Shaping a minibinder against a Fodinibius sigma factor

How can a small helical protein cover a surface where greasy side chains lie among charged ones? That is the problem posed by this mostly helical site on an ECF-subfamily RNA polymerase sigma-70 factor from Fodinibius, where leucines, valines and tyrosines mingle with arginines, lysines and glutamates. All structures and outcomes here are computed rather than measured, so experiments might disagree.

Target sequence: MGSGDNGDKVLLQKLKRGDETSFRTIYLKYHKRLFRLAFKYLRSKSLAEDAVHEVFVSLWNDRKKLRVSGSLRGFLFTAIKNHVLNVIDKDKRRLKKHINHSYEKKASRLEAANVIELSEYRGLYQSAVEHLPEKRRQVFELRTEEGLTNREVAAYMEISVHTVKSQYYKASTFIKEYVRRNMNRETGS

Starting binder, 67 residues: MISSSEFFDLLTTAIFLIAVLVDESDEEERKKFEKIKSAYEEVKKDPDNLQELASLQASFLKRLLSQ

A model of the two together, with the target as the first chain:
């Protein structure tokens, strides 16, 4: 029942003072959830372990900069997401090294048309997500972008599975309506 | 010109939007989405089909949004 924010707030205050016991407590509380998220996207145990490690190294090194009023869960989840994206981007650059000239040469005309269309959809999607209330947006992002199950989201946010399903349904419905409305308006359908 | 990284970001975002739009009770839509997800995994290994995937995503999104 209660908010994990109160316990996390005390842990964060102690962490900011350099308390290693509080750091270990935070690690034990979050490391499995962070690992599952990283592994879902990286599909490598070693890469996921490295991502979790780097997130906790960052937490320790930046501990004095963290706002006590901020969410410890939010910081850790954002940090793991950003690290996962960086790893994916590095993999893309390695692939580009072998195929860059071929990619640019073959694809320029077709890519331009598809880039325009996909860019419009991306912009509308991002705008729709930004319009969601904070808690609803968090549920949606965890479910859709991070690939967590309803149970995993429920555990992470300390809410019921029913609430996760309800919030996701409301988010999805809003995004559908927002994107359709704004695409039709732009195209003059 | 758009970088490979930016283009992959567009493909990834398209997957997220398709996930919202697909009717889970419609088997045809579910199968097409699974095909798109599978194709995205293949493109990570060999980008020769990158343009085909982008075209498939764009056309599927256009259809889903026209309803």
């Amino acid at each position: 029942m209660g908010s994990g924010d109160n316990g996390d707030k005390v842990l964060l205050q102690k962490l900011k003072r350099g308390d290693e016991t509080s750091f270990r407590t935070i690690y034990l509380k979050y490391h499995k959830r962070l690992f599952r998220l990283a592994f879902k996207y990286l599909r490598s145990k070693s890469l996921a372990e490295d991502a979790v490690h780097e997130v906790f190294v960052s937490l320790w090194n930046d501990r004095k900069k963290l706002r006590v009023s901020g969410s410890l869960r939010g910081f850790l989840f954002t940090a793991i997401k950003n690290h996962v994206l960086n790893v994916i981007d590095k993999d893309k650059r390695r692939l580009k090294k072998h195929i860059n000239h071929s990619y640019e040469k073959k694809a320029s005309r077709l890519e331009a048309a598809n880039v325009i269309e996909l860019s419009e959809y991306r912009g509308l999607y991002q705008s729709a997500v930004e319009h969601l209330p904070e808690k609803r947006r968090q549920v949606f992002e965890l479910r859709t972008e991070e690939g967590l199950t309803n149970r995993e989201v429920a555990a992470y946010m300390e809410i019921s599975v029913h609430t996760v399903k309800s919030q996701y349904y409301k988010a999805s419905t809003f995004i559908k309506e927002y994107v359709r409305r704004n695409m039709n308006r732009e195209t003059g359908s | 010109m758009i970088s490979s990284s930016e283009f992959f970001d567009l493909l990834t975002t398209a997957i997220f939007l398709i996930a919202v739009l697909v009717d889970e009770s419609d088997e045809e839509e579910r199968k097409k989405f699974e095909k798109i997800k599978s194709a995205y995994e293949e493109v990570k290994k060999d980008p020769d089909n990158l343009q085909e995937l982008a075209s498939l995503q764009a056309s599927f999104l256009k259809r889903l949004l026209s309803q």

Each round makes changes to the parent, meaning the best binder so far.

1. Q: Do A14Q, V20L, L50Q and L64M strengthen the binder's hold on the target? A: No, predicted binding gets much weaker. The parent's Val20, in helix 1, nestles among target Phe140, Ser172, Ile175 and Lys176. Leucine may be too large there, but the variant has no reliable modelled placement, and any of the changes could be responsible.

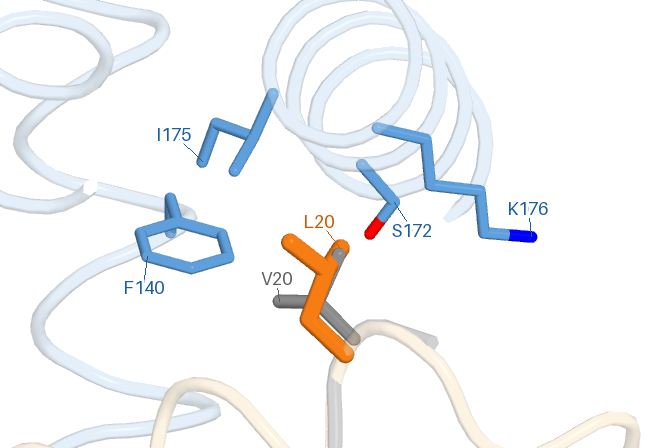
V20L overlaid on the parent's pose near target Phe140, Ser172, Ile175 and Lys176, with the old side chain gray, the new orange and target residues blue. Throughout, dashed lines are the polar contacts of just the one model drawn; the text counts only contacts that most of the models share.

2. Q: Before I order I2T, A19V and Q67R, do they hurt binding? A: Yes, predicted binding suffers. Binder Arg67 brings a positive charge near target Arg180, which may repel it. Binder Thr2 also gives up isoleucine's faint contact with target Glu111 and Val115.

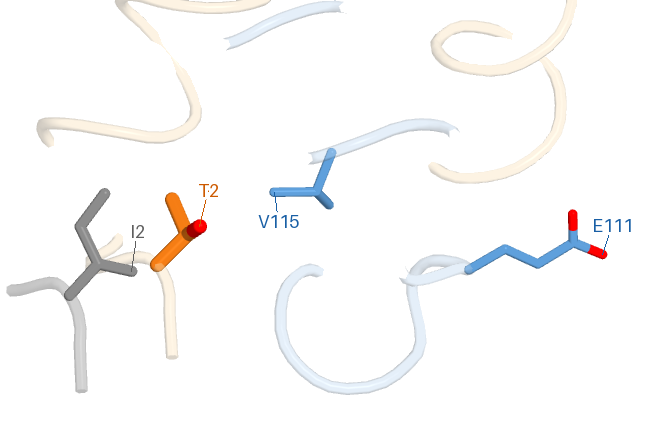
I2T with target Glu111 and Val115.

3. Q: Would F8E, L10W, L50V and Q51V hurt the binder's grip? A: Yes, they are expected to weaken it greatly. The parent's Leu10 lies against target Leu118, Ser119 and Arg122; tryptophan reaches target Leu110 and Val115, and the binder shifts. Binder Val51 cannot keep glutamine's hydrogen bond to the target's Glu111 backbone. New contacts, including binder Glu8 against target Lys96, apparently fail to compensate.

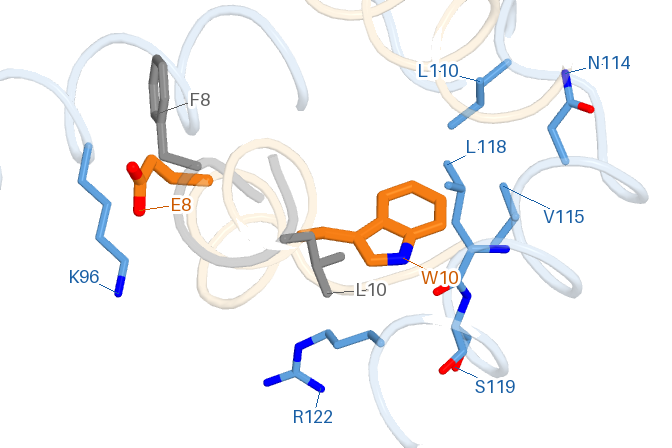
L10W and F8E with target Lys96, Leu110, Val115, Leu118 and Arg122.

4. Q: Do F8Q, E41D and P47R strengthen binding? A: No, computed binding falls sharply, with no dependable pose. Of these positions, only the parent's Pro47 steadily touches the target, at Ile99. Losing proline's rigid ring may loosen the binder's loop, though the contacts explain little.

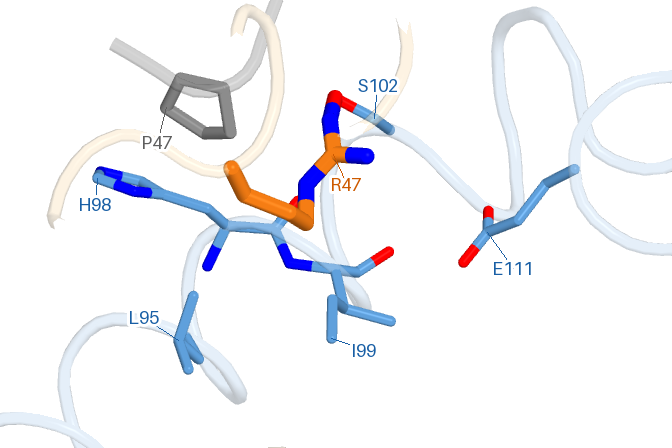
P47R with target Leu95, His98, Ile99 and Ser102.

5. Q: Before F16Y, Q51E, K62E and Q67A go on the order sheet, do they hurt binding? A: No, they are predicted to be essentially neutral, and the parent stays. Binder Tyr16 keeps phenylalanine's contacts with target Tyr125, Thr144 and Glu145. Binder Glu51 and Glu62 trade a hydrogen bond and a salt bridge for like-charge encounters with target Glu111 and Glu117. A new salt bridge from binder Glu6 to target Arg122 may offset the cost.

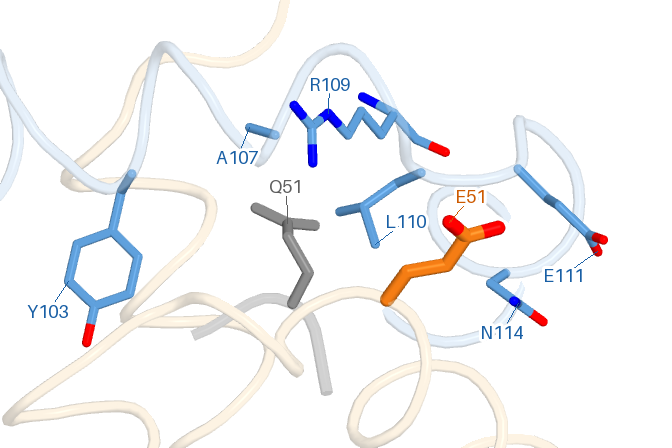
Q51E with target Ala107, Leu110 and Glu111.

6. Q: Would I2Q, F16H, L17Y and S55N loosen the grip? A: Yes, modelled binding weakens greatly, and no clear pose emerges. The parent's Phe16 and Leu17 both lean on target Tyr125, with the leucine also meeting target Tyr121 and Val179. More polar histidine and bulkier tyrosine may suit this hydrophobic patch poorly.

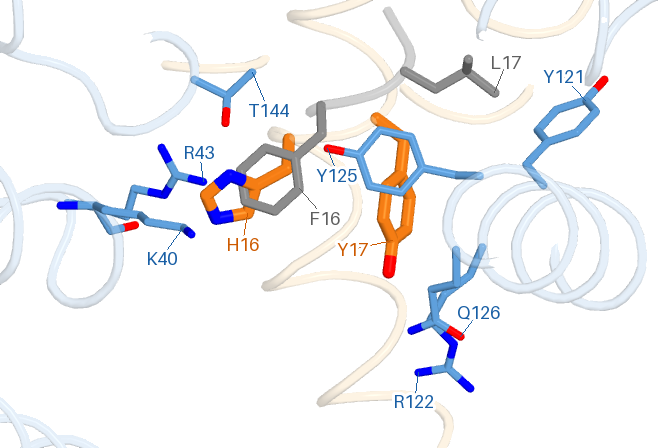
F16H and L17Y with target Tyr121, Tyr125 and Thr144.

7. Q: Do L17N, V20M, E41I and L65Q tighten the hold? A: No, predicted binding is far weaker, and the binder's position becomes uncertain. The parent's Leu17 and Leu65 converge from helices 1 and 3 on target Tyr121 and Val179. Burying polar amides there is probably costly, and methionine may crowd the space that binder Val20 fills.

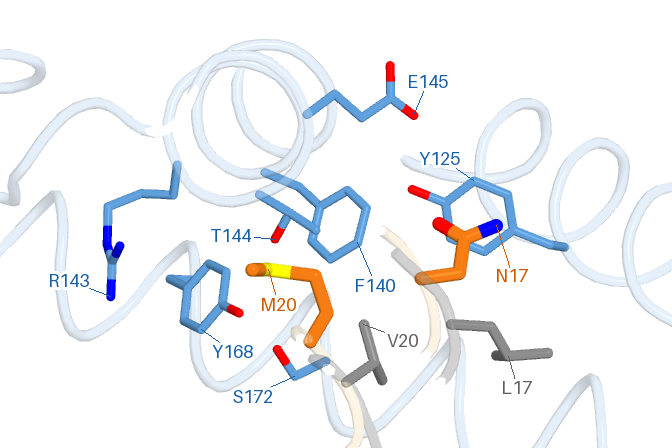
V20M and L17N overlaid on the parent's pose near target Tyr125, Phe140 and Ser172.

8. Q: Before I order F16W, L21K and E41P, do they harm binding? A: Yes, computed binding suffers badly. With no trustworthy pose, the causes are guesses: lysine replaces a leucine resting on target Lys176, inviting repulsion, tryptophan needs more room than phenylalanine, and proline may break the binder's helix 2.

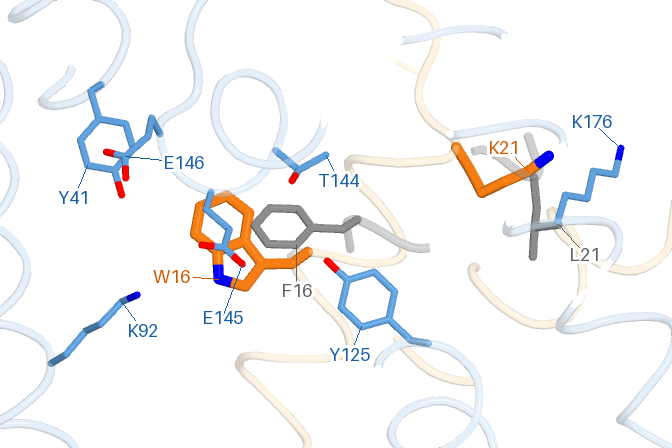
F16W and L21K with target Tyr125, Thr144, Glu145 and Lys176.

9. Q: Would A14N, L50A and A58V hurt the grip? A: No, they are predicted to improve it, and this variant becomes the parent. Where binder Ala14 only grazes target Leu118, asparagine rests against it and hydrogen-bonds to its backbone. Binder Val58 extends alanine's contact with target Leu118 to Asn114 and Glu117, while binder Ser55 gains a hydrogen bond to that same Asn114. These gains seem to outweigh losing binder Leu50's contact with target Tyr103 and binder Gln51's bond to the target backbone.

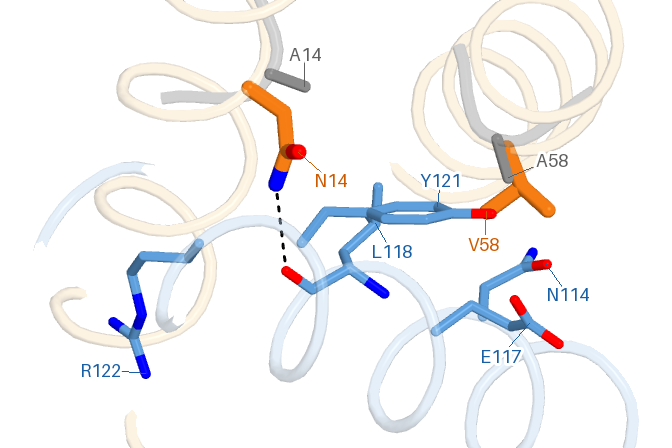
A58V and A14N with target Asn114, Glu117 and Leu118.

10. Q: Do L17V, D48N and A54H strengthen binding? A: No, modelled binding drops steeply, leaving no convincing pose. Valine may be too short to span target Tyr121, Tyr125 and Val179 as leucine does. Histidine may also be cramped where the parent's Ala54 meets target Asn114.

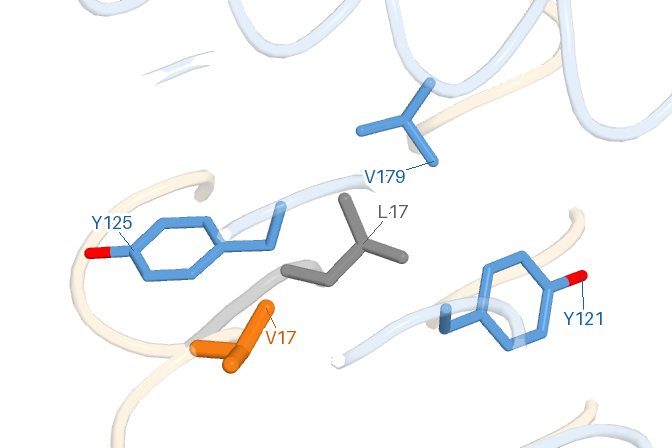
L17V with target Tyr121, Tyr125 and Val179.

11. Q: Before L11V, N14V and L17V go on the order sheet, do they hurt binding? A: Yes, predicted binding suffers greatly. Binder Val14 cannot supply asparagine's hydrogen bond to target Leu118, and binder Val17 keeps target Tyr125 but loses Tyr121 and Val179. The binder shifts, and its Thr13 and Phe16 leave target Tyr125. Hydrophobic character alone appears insufficient here.

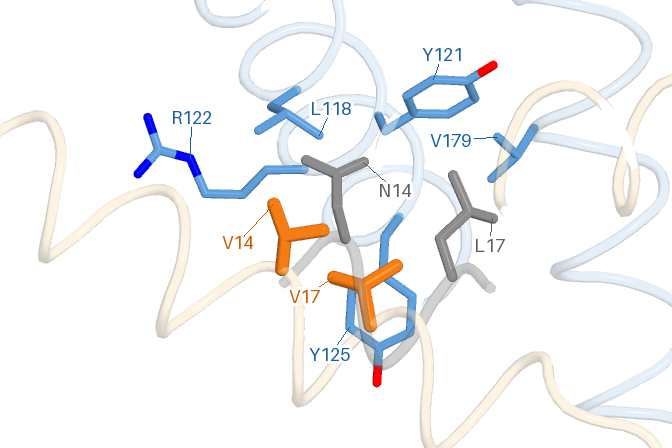
L17V and N14V with target Leu118, Tyr121, Tyr125 and Val179.

12. Q: Would I2M, T12K, A39K and Q51N weaken the grip? A: No, computed binding improves, and all these changes pass into the new parent. Binder Asn51 exchanges glutamine's contacts with target Glu111 for a hydrogen bond to the target's Arg109 backbone and packing against Leu110. The shorter amide may fit this target loop better, though it is not tested alone. Binder Leu65 also gains target Met183, while neither new lysine makes lasting contact.

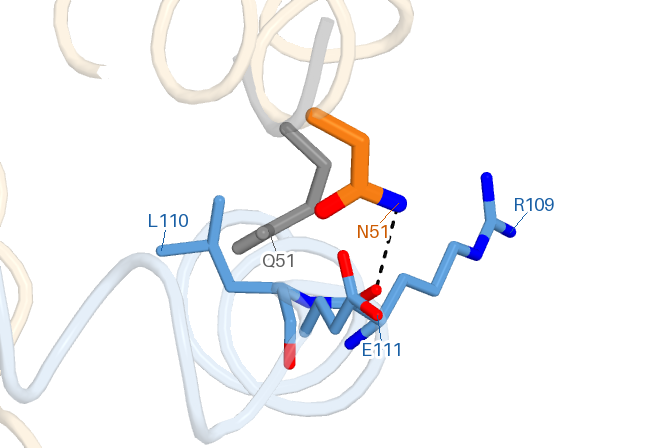
Q51N, with the old binder overlaid on the new pose, near target Arg109, Leu110 and Glu111.

13. Q: Do S3T, F16Y and L56M strengthen the hold? A: No, predicted binding stays roughly where it is, so the parent remains. Binder Tyr16 again keeps target Tyr125, Thr144 and Glu145, suggesting that its hydroxyl is tolerated but adds little. The other changed residues make little or no contact.

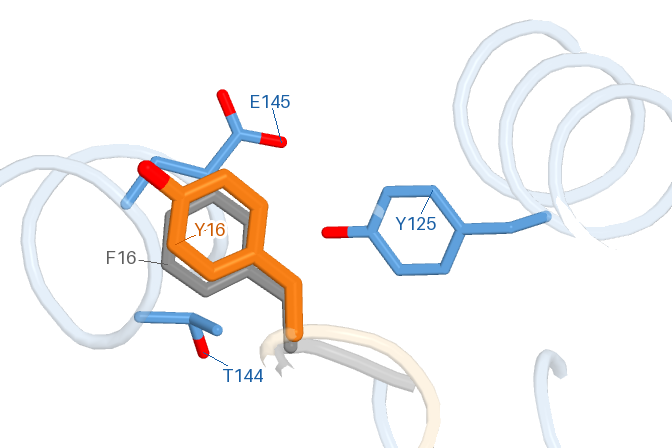
F16Y with target Tyr125, Thr144 and Glu145.

14. Q: Before I order S4M, F7E, K44A and P47M, do they hurt binding? A: Yes, modelled binding suffers heavily. The parent's Ser4, Phe7 and Pro47 gather around target Tyr103, and none of their replacements keeps that contact. Uncovering this ring probably contributes, as may the lost salt bridge between binder Asp48 and target Lys106.

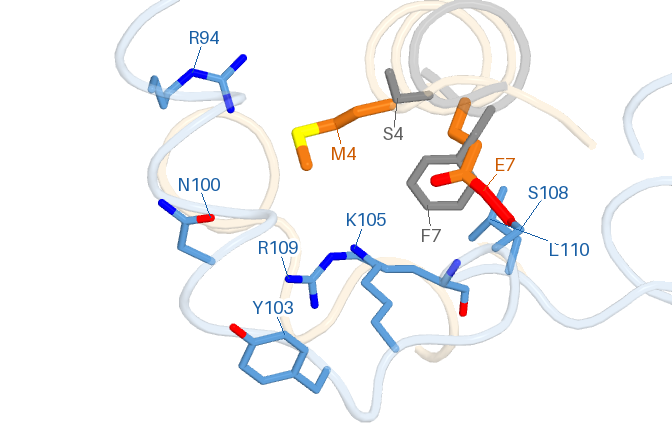
S4M and F7E with target Tyr103, Arg109 and Leu110.

15. Q: Would F16L, V20Q, N51Y and A54N hurt the grip? A: Yes, they are expected to weaken it. Binder Gln20 hydrogen-bonds to target Tyr168 and Ser172 but gives up valine's packing against Ile175 and Lys176. Binder Leu16 loses target Thr144, binder Tyr51 loses the bond to target Arg109, and the pose moves. The new polar contacts seem not to repay these losses.

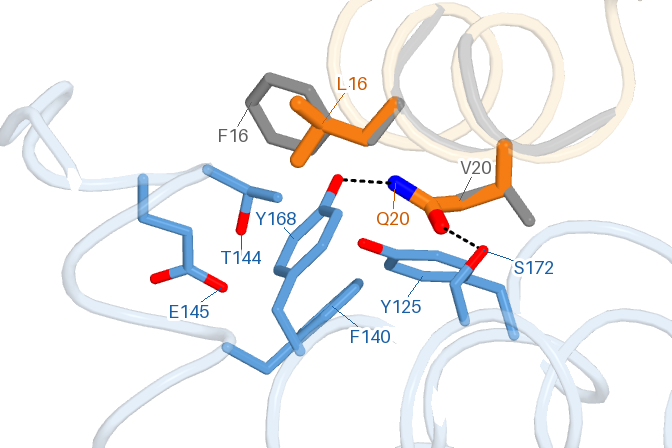
V20Q and F16L, with the old binder overlaid on the new pose, near target Tyr125, Phe140, Tyr168 and Ser172.

16. Q: Do P47F, L61I and L64N strengthen binding? A: No, predicted binding gets far weaker, with no settled placement. The parent's Pro47 and Leu61 touch target Tyr103 and Tyr121 respectively, and reshaping them may spoil the fit. Binder Leu64 bonds to target Arg180 through its own backbone, so that contact says little about its replacement.

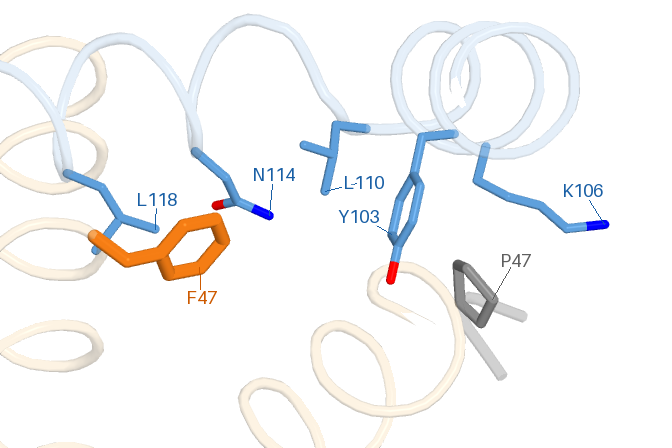
P47F overlaid on the parent's pose near target Tyr103, Lys106 and Leu110.

The best design overall comes from round 12 and carries I2M, T12K, A14N, A39K, L50A, Q51N and A58V. It is predicted to bind better than the start, with a confidently modelled interface.

Final binder: MMSSSEFFDLLKTNIFLIAVLVDESDEEERKKFEKIKSKYEEVKKDPDNANELASLQVSFLKRLLSQ

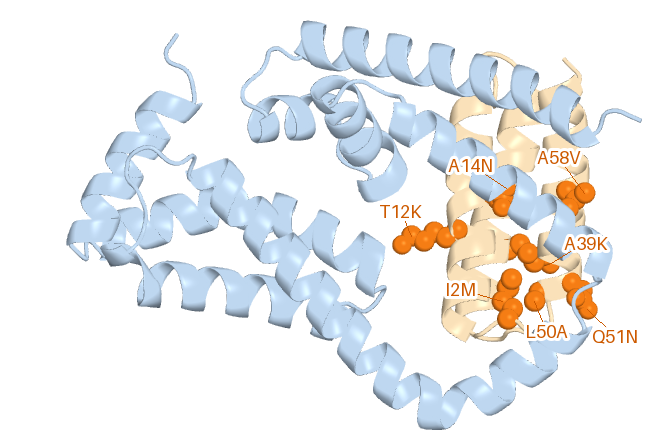
The final complex, with the target pale blue, the binder pale orange and side chains that differ from the start as orange spheres.

What does this target want from a binder? Because changes come in groups, each preference is an inference. The predictions favor a closely fitted hydrophobic core: binder Leu17, Leu61 and Leu65 around target Tyr121, compact Val20 against target Phe140 and Ile175, and phenylalanine or tyrosine at binder position 16 against target Tyr125. Further along, binder Leu10 and Val58 cover target Leu118, while binder Phe7 and Pro47 cover target Tyr103.

They also favor short amides at binder positions 14 and 51 that reach the target backbone. Binder Asp9, Asp48 and Lys62 pair with target Arg122, Lys106 and Glu117, although the last pairing seems expendable. The predictions argue against resizing binder Leu17 or Val20, making the core polar, replacing binder Pro47, or placing positive charges beside target Lys176 and Arg180.